Q: The target is a leucine-rich repeat domain-containing protein from Triparma, possibly a single domain of it, and the binder is a nanobody.

Target sequence: MRQVTKVVFLLNITKFGDCACMYAVNLVVVDIPEGITIIGGASFAGCSSLKEIKFPKSLTSIGSNSFDFCSSLEKVDLLHTNVRVLDGRAFRECTSLREMKVPDSLQEFGTDVFYNCSKLVPSDIDKKDNEAVVAYLRSIQ

Starting nanobody: QLQLVESGGGLVQAGGSMRLSCAASRNIIFIPVGWHRQAPGKQRELVAKILGDLTSYADSVKGRFTISRDNTKNTVYLQMNSLKVEDTAVYYCAAEDYRDRREYWGQGTQVTVSS

The two are predicted to dock like this:
């Protein structure tokens, strides 16, 4: 009953709202519903237990600070999405993030997208240089 | 609106300790708060940041500085130990309010480390 109601509203909603799951410290697994095109700013900021997230093919942008301080997030797979934009600080302080797959469509970055993602790239790649980080990630995927 | 007031700066000998305080005008539990510093002729740099119980530090201060907070006083602290002359700077408290997408800055407090 509850899940049928959510499916109906998902057909009418294309944005996962700003701050919607901010500080959901017990949230471990998230499956973003198909049809969502935008993950809003700070929507999962401070989700410090979040380990697994699945993204819909319809996704085109990830808002600023969306996964800020998601310190347990280990893997992000955007390969089969239409993401064009990773906005500022989207994965800042994802200190456990060690694997990220990016789609060919990705072309726009805000500032400091990968700041302090200490496990994501080798130490000789500047994590403040978003294009260098993404070029590396594409080279190994 | 959010107001931030720093205190605790001053002159200290190398090897010494100092604690900075950043008092906020309202509850900051769910607001990232950071300490930044700017030495003469250099760009401002993030020193430490806290969100809830989560902390992060610049490599240059790891093991010497500790950021913490007291939610009952809406206050964030920076405990600075084993101070070096290179830590001389104006230290700024800054907060990022996700809901209004604004940054709020204090006026800064001078820390001078003498040899």
């Amino acid at each position: 009953m509850r899940q049928v109601t959510k499916v109906v509203f998902l057909l009418n909603i294309t944005k996962f709202g700003d701050c919607a799951c901010m500080y959901a410290v017990n949230l471990v697994v998230v499956d973003i519903p198909e049809g969502i095109t935008i993950i809003g700013g700070a929507s999962f900021a401070g989700c410090s237990s979040l380990k697994e997230i699945k993204f819909p093919k319809s996704l085109t942008s990830i808002g600023s600070n969306s996964f800020d301080f998601c310190s347990s997030l280990e893997k992000v797979d955007l390969l089969h999405t239409n993401v064009r934009v990773l906005d500022g600080r989207a994965f800042r302080e994802c200190t456990s993030l060690r694997e990220m797959k990016v789609p060919d469509s990705l072309q726009e970055f805000g500032t400091d997208v990968f700041y302090n993602c200490s496990k994501l790239v080798p130490s000789d790649i500047d994590k403040k240089d978003n294009e260098a980080v993404v070029a590396y990630l594409r080279s190994i995927q | 609106q959010l107001q931030l007031v720093e205190s605790g700066g001053g002159l200290v000998q190398a090897g010494g300790s100092m604690r900075l305080s950043c008092a906020a005008s309202r509850n900051i539990i769910f607001i990232p708060v950071g300490w930044h510093r700017q030495a003469p002729g250099k760009q401002r740099e993030l020193v430490a940041k806290i969100l809830g119980d989560l902390t992060s530090y610049a490599d240059s201060v790891k093991g010497r500085f500790t950021i913490s907070r007291d939610n009952t006083k809406n206050t964030v602290y920076l405990q600075m130990n084993s101070l070096k002359v290179e830590d001389t700077a104006v230290y700024y408290c800054a907060a990022e309010d996700y809901r209004d997408r604004r940054e709020y800055w204090g006026q800064g407090t001078q820390v001078t480390v003498s040899s």

Where do they meet?

A: On target loops that present Met22, Tyr23 and Phe69 alongside charged Asp68, Arg89, Arg92 and Glu93. All structures and outcomes here are computed rather than measured. Numbering is sequential along each chain, not an antibody scheme. Each mutant is made from the best nanobody so far, called the reference, and compared with it.

Q: What happens on changing the binder's leucine 54 to alanine and serine 56 to alanine, both in CDR2?

A: The mutant is predicted to bind far worse. In the reference, Leu54 rests against target Ser48 and Phe69, and Ser56 hydrogen-bonds to target Glu93. With both shortened, no reliable pose emerges, and their effects cannot be separated.

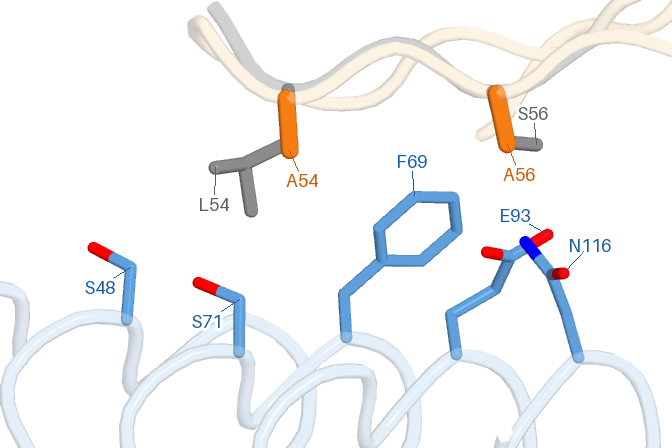
Leucine 54 to alanine and serine 56 to alanine, overlaid on the reference pose near target Ser48, Phe69 and Glu93, with old side chains gray, new ones orange and target residues blue. In every panel, a dashed line is a polar contact in that particular model; the text goes by what most predictions agree on, which may be fewer bonds.

Q: And proline 32 to valine, in CDR1?

A: The modelled interface improves, making this the reference. Pro32 has no steady contact, and Val32 only grazes target Asp68, Phe69 and Arg92, so the benefit may be indirect. Binder Ile29 gains a backbone hydrogen bond to target Tyr23, and binder Lys49 a salt bridge to target Glu93, although binder Phe30 leaves Tyr23.

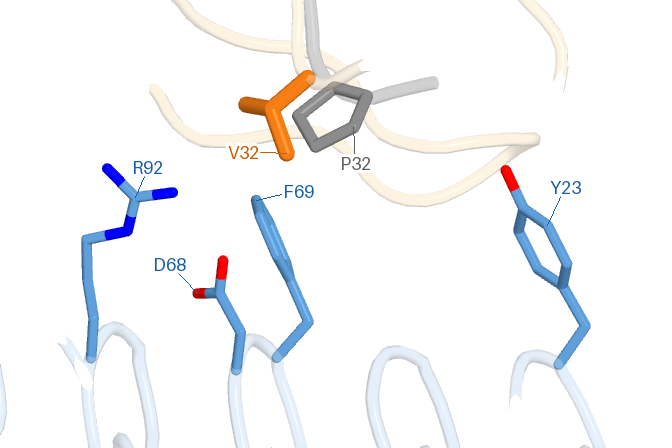
Proline 32 to valine, near target Tyr23, Asp68, Phe69 and Arg92.

Q: What about glycine 52 to glutamine in CDR2, with arginine 101 to asparagine in CDR3?

A: The pair is predicted to boost binding and is carried forward. Gln52 lies against target Tyr23, replacing glycine's backbone hydrogen bond. Asn101 gives up arginine's salt bridge to target Asp18 and hydrogen bond to target Ser64, keeping only light contacts. Binder Val32 also settles against target Phe69. Neither substitution can be credited alone.

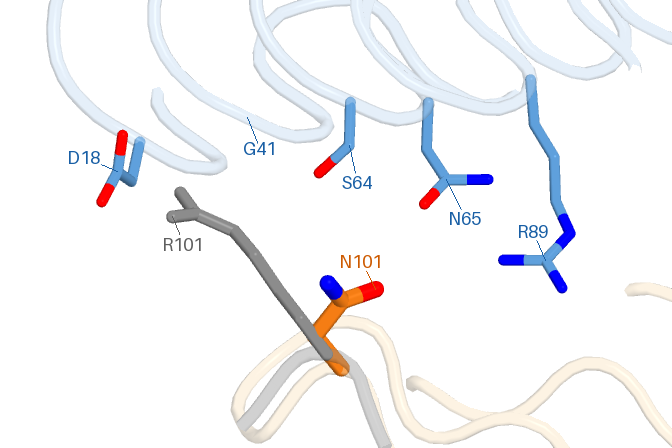
Arginine 101 to asparagine, near target Asp18, Ser64, Asn65 and Arg89.

Q: Aspartate 53 to valine in CDR2, with asparagine 101 to phenylalanine?

A: The modelled interface deteriorates sharply. Phe101 gains packing against target Gly41 and Ser64, but Val53 cannot make aspartate's hydrogen bond to target Tyr23. The lost bond, the bulky ring or both could be responsible.

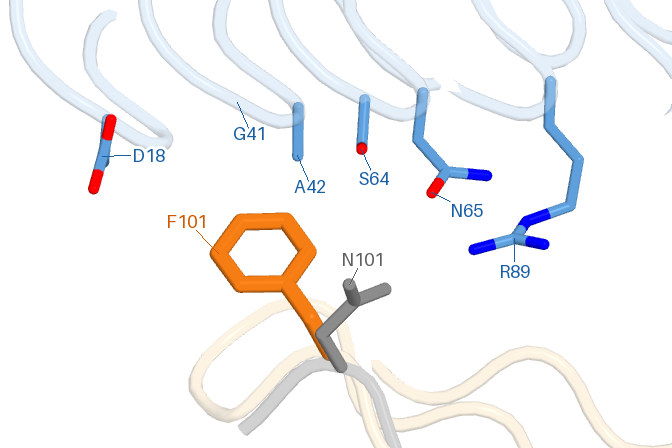
Asparagine 101 to phenylalanine, near target Gly41 and Ser64.

Q: How about glutamine 52 to phenylalanine with aspartate 53 to leucine?

A: This mutant is predicted to bind much worse. Phe52 sits against target Tyr23 as glutamine does, while Leu53 only brushes it. Again the hydrogen bond from binder Asp53 disappears.

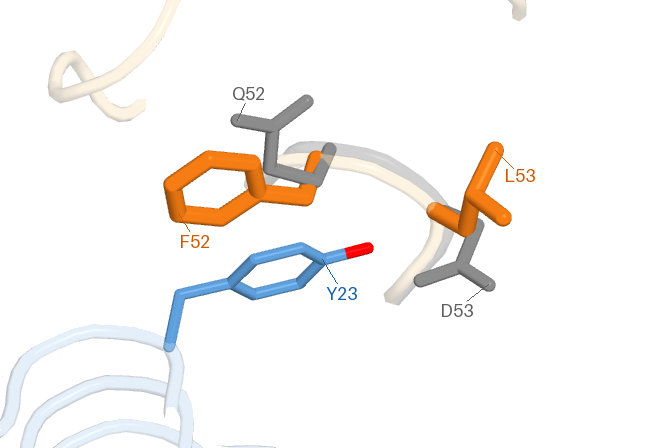
Glutamine 52 to phenylalanine and aspartate 53 to leucine, beside target Tyr23.

Q: And aspartate 53 to leucine alone?

A: It is predicted to be strongly deleterious by itself. Leu53 holds no steady target contact. Its hydrocarbon side chain cannot accept a hydrogen bond from target Tyr23, which suggests that aspartate's polar tip matters here.

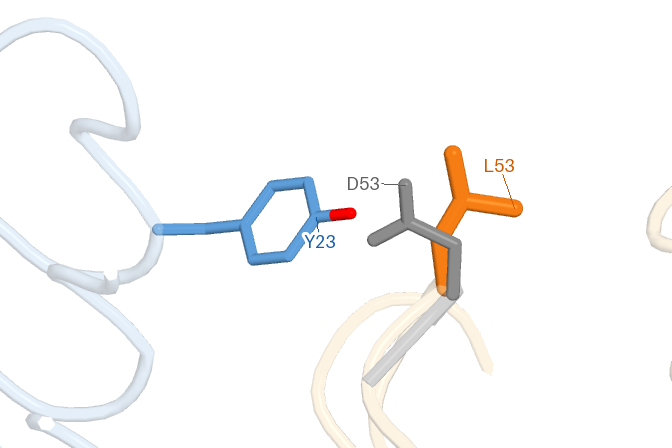
Aspartate 53 to leucine, beside target Tyr23.

Q: What does glutamate 96 to tryptophan do in CDR3?

A: It is predicted to diminish binding greatly. Glu96 forms salt bridges with target Arg89 and Arg92, whereas the mutant cannot be placed with confidence. A large neutral ring presumably suits those positive charges poorly.

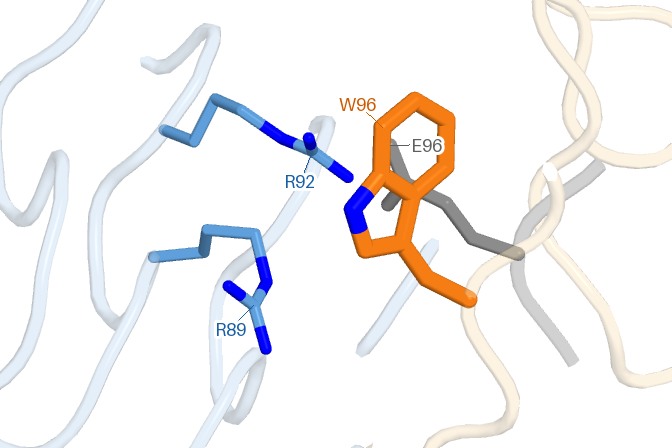
Glutamate 96 to tryptophan, with target Arg89 and Arg92.

Q: Aspartate 53 to methionine?

A: The mutant is predicted to bind far worse. Met53 loses the hydrogen bond to target Tyr23 and finds no lasting contact. A flexible, unbranched side chain apparently cannot make up for the missing carboxylate.

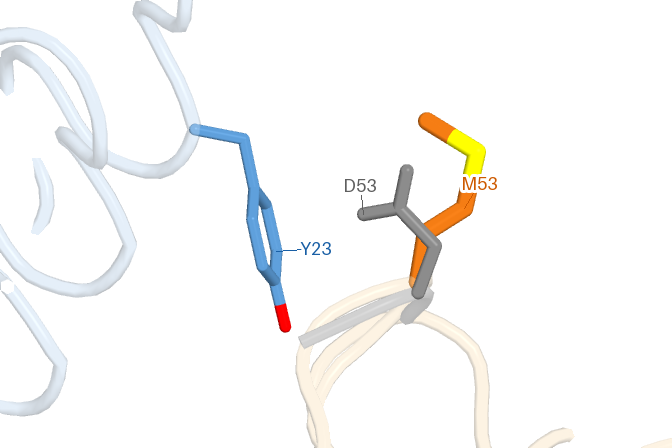
Aspartate 53 to methionine, beside target Tyr23.

Q: What of isoleucine 29 to tryptophan in CDR1, with tyrosine 98 to valine in CDR3?

A: Together they are predicted to be highly deleterious. Tyr98 nestles among target Met22, Ala42, Ala45, Asn65 and Asp68, hydrogen-bonding to the last. Valine no longer reaches Ala45 or Asp68. Binder position 29 has no steady contact in either design, so losing Tyr98 is the likelier cause, though it is not isolated here.

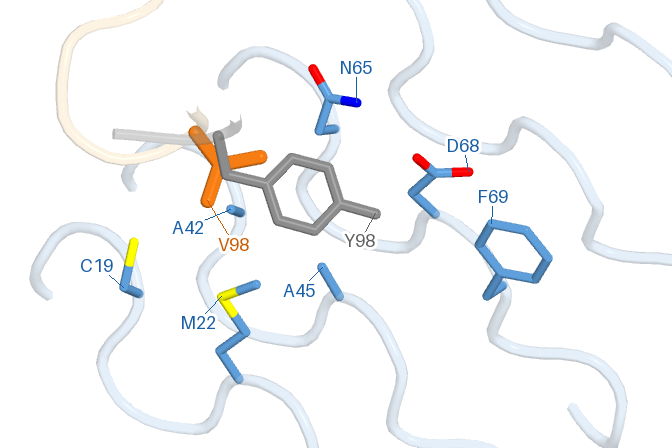
Tyrosine 98 to valine, among target Met22, Ala42, Ala45, Asn65 and Asp68.

Q: And tyrosine 98 to alanine, on its own?

A: The modelled interface deteriorates severely. Ala98 contacts target Gly41, Ser64 and Asn65, but most of the ring's packing is gone, as is the bond to target Asp68. Tyrosine seems to suit this spot by combining a broad surface with a hydroxyl.

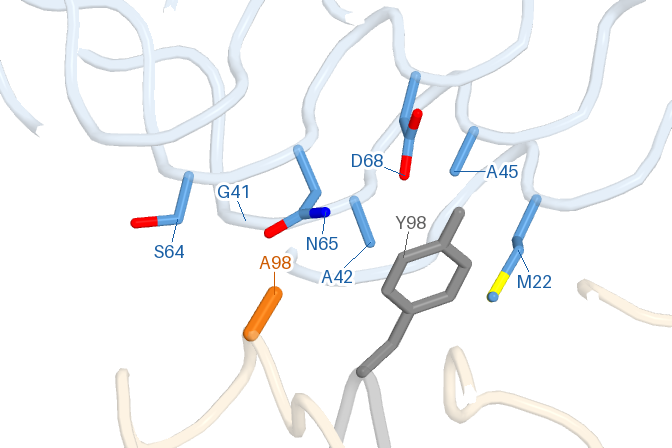
Tyrosine 98 to alanine, among target Met22, Gly41, Ser64, Asn65 and Asp68.

Q: Lysine 49 to tyrosine in CDR2, with arginine 99 to tryptophan in CDR3?

A: This pair is predicted to diminish binding. Tyr49 trades lysine's salt bridge with target Glu93 for a hydrogen bond, removes a positive charge near target Arg92, and adds packing there and on target Tyr115. Trp99 lies against target Cys19, which arginine only skims. The lost salt bridge, or binder Val32 leaving target Phe69, may outweigh these additions.

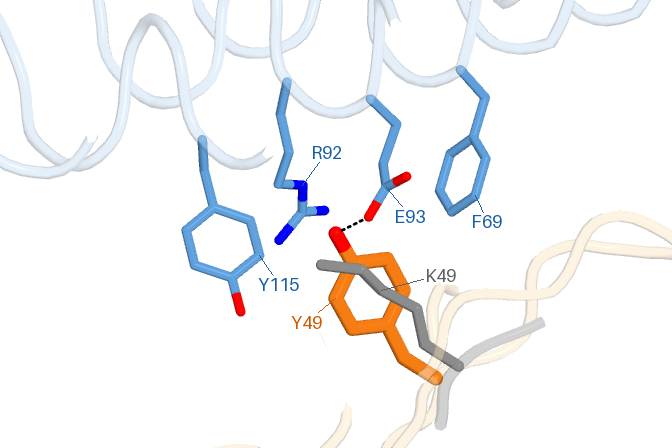
Lysine 49 to tyrosine, near target Phe69, Arg92, Glu93 and Tyr115.

Q: How does glutamine 52 to alanine fare?

A: It is predicted to bind worse. Both residues touch target Tyr23, so the contacts offer no clear explanation, though glutamine may cover more of the ring.

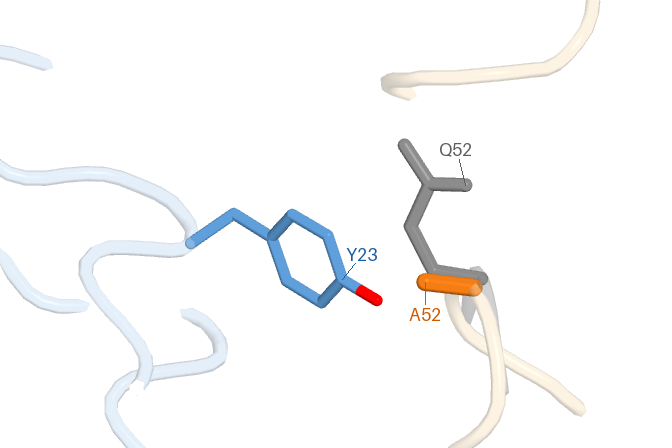
Glutamine 52 to alanine, beside target Tyr23.

Q: Leucine 54 to valine?

A: The substitution is predicted to be strongly deleterious. Leu54 spans target Tyr23, Gly46, Ser48 and Phe69, while valine keeps only Phe69. Binder Lys49 also loses its packing against target Glu93. Since leucine and valine are both hydrophobic, reach probably makes the difference.

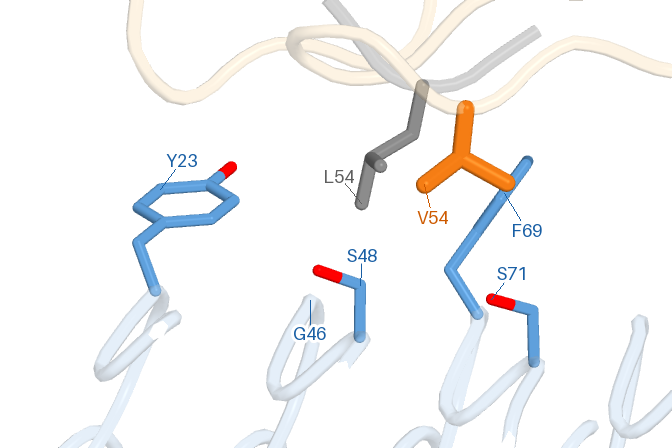
Leucine 54 to valine, near target Tyr23, Gly46, Ser48 and Phe69.

Q: What about glutamate 96 to aspartate?

A: The modelled interface deteriorates greatly. Asp96 retains the salt bridge to target Arg92 but loses the one to target Arg89. The charge is the same, yet a side chain one carbon shorter seems unable to serve both arginines.

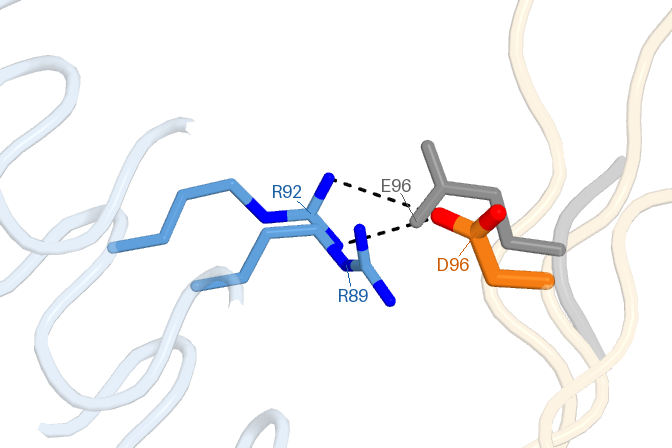
Glutamate 96 to aspartate, with target Arg89 and Arg92.

Q: Phenylalanine 30 to alanine, in CDR1?

A: It is predicted to be neutral, and the reference keeps Phe30. Either side chain contacts target Met22, suggesting that the ring adds little.

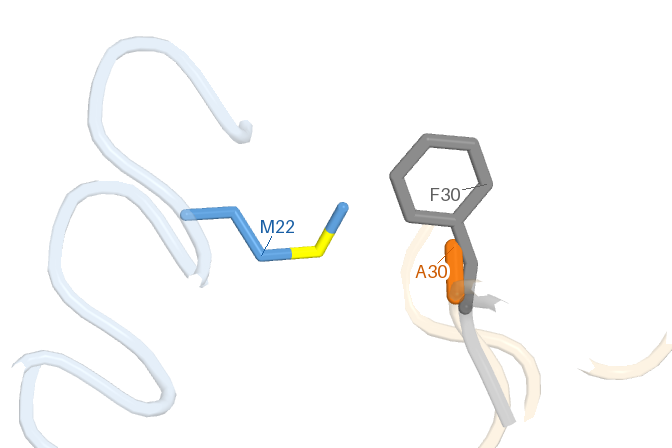
Phenylalanine 30 to alanine, beside target Met22.

Q: And leucine 51 to phenylalanine, in CDR2?

A: This is predicted to be beneficial, and the mutant becomes the reference. Leu51 rests only on target Phe69, whereas Phe51 also reaches target Met22, Tyr23 and Gly46, plausibly filling this largely nonpolar patch better. Binder Asn101 gains hydrogen bonds to target Ser64 and Asn65. Binder Ser56 also comes against Phe69, while binder Val32 loses that contact.

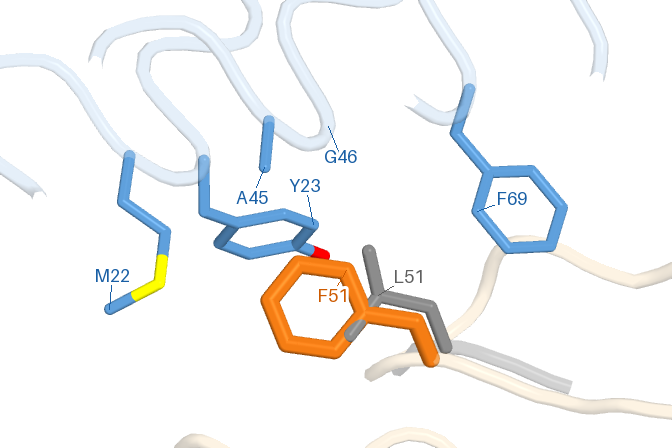
Leucine 51 to phenylalanine, among target Met22, Tyr23, Gly46 and Phe69.

Q: Phenylalanine 51 to methionine, with glutamate 96 to aspartate?

A: The mutant is predicted to bind much worse. Met51 keeps the ring's partners, but Asp96 again misses target Arg89, and binder Asn101 loses its bond to target Asn65. Aspartate's earlier result could account for this, leaving methionine's own effect unknown.

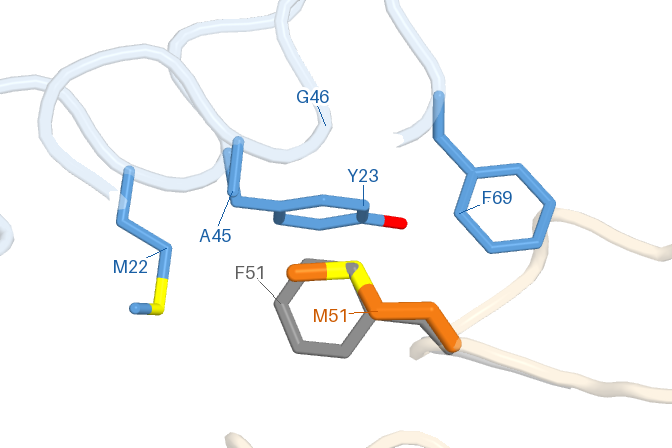
Phenylalanine 51 to methionine, among target Met22, Tyr23, Gly46 and Phe69.

Q: What does glutamate 96 to tryptophan do in this reference?

A: Once more it is predicted to diminish binding severely. Tryptophan cannot form glutamate's salt bridges to target Arg89 and Arg92, and no dependable pose is found, even with Phe51 in the binder.

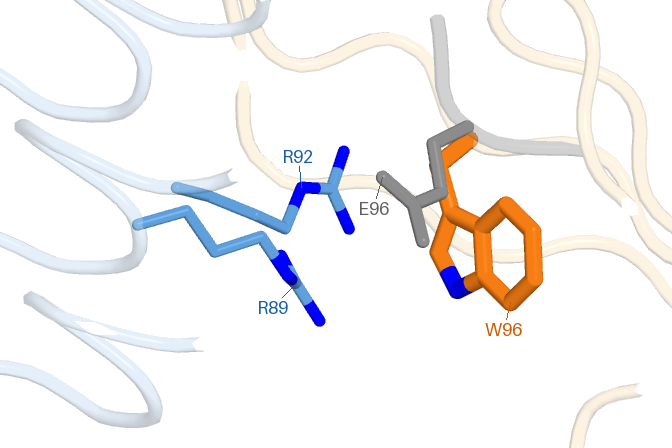
Glutamate 96 to tryptophan, overlaid on the reference pose near target Arg89 and Arg92.

Q: Which design is best overall?

A: The one combining proline 32 to valine, leucine 51 to phenylalanine, glycine 52 to glutamine and arginine 101 to asparagine. It is predicted to bind far better than the starting nanobody, with a confidently modelled interface.

Its sequence: QLQLVESGGGLVQAGGSMRLSCAASRNIIFIVVGWHRQAPGKQRELVAKIFQDLTSYADSVKGRFTISRDNTKNTVYLQMNSLKVEDTAVYYCAAEDYRDNREYWGQGTQVTVSS

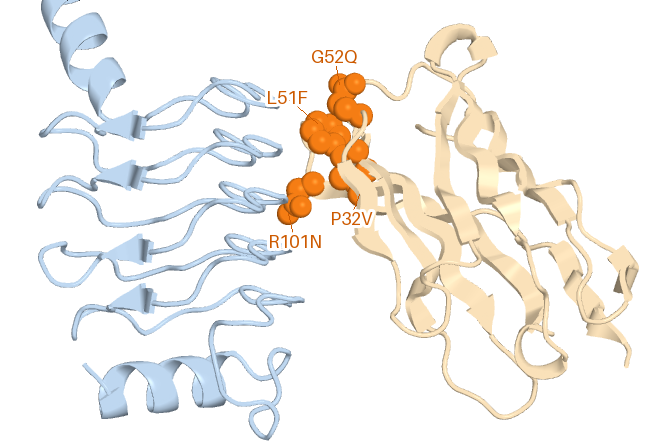
The final complex, with the target pale blue, the binder pale orange and side chains that differ from the start as orange spheres.

Q: So what does this target want from a binder?

A: The predictions favor a CDR2 that covers the patch around target Tyr23 and Phe69 with sizeable hydrophobic side chains, Phe51 and Leu54, while binder Gln52 lies against Tyr23 and binder Asp53 hydrogen-bonds to it. Binder Lys49 and Ser56 supply polar partners for target Glu93, though neither is tested alone.

In CDR3, they favor Glu96, acidic and long enough to bridge target Arg89 and Arg92, and Tyr98, which packs broadly and hydrogen-bonds to target Asp68. Binder Asn101 adds hydrogen bonds, but its separate contribution is uncertain. In CDR1, valine is preferred to proline at 32, and position 30 tolerates alanine.

The predictions argue against hydrophobic replacements for binder Asp53, tryptophan at 96, and shorter side chains at 52, 54, 96 or 98. Even substitutions that preserve charge or hydrophobicity can be costly when they give up reach.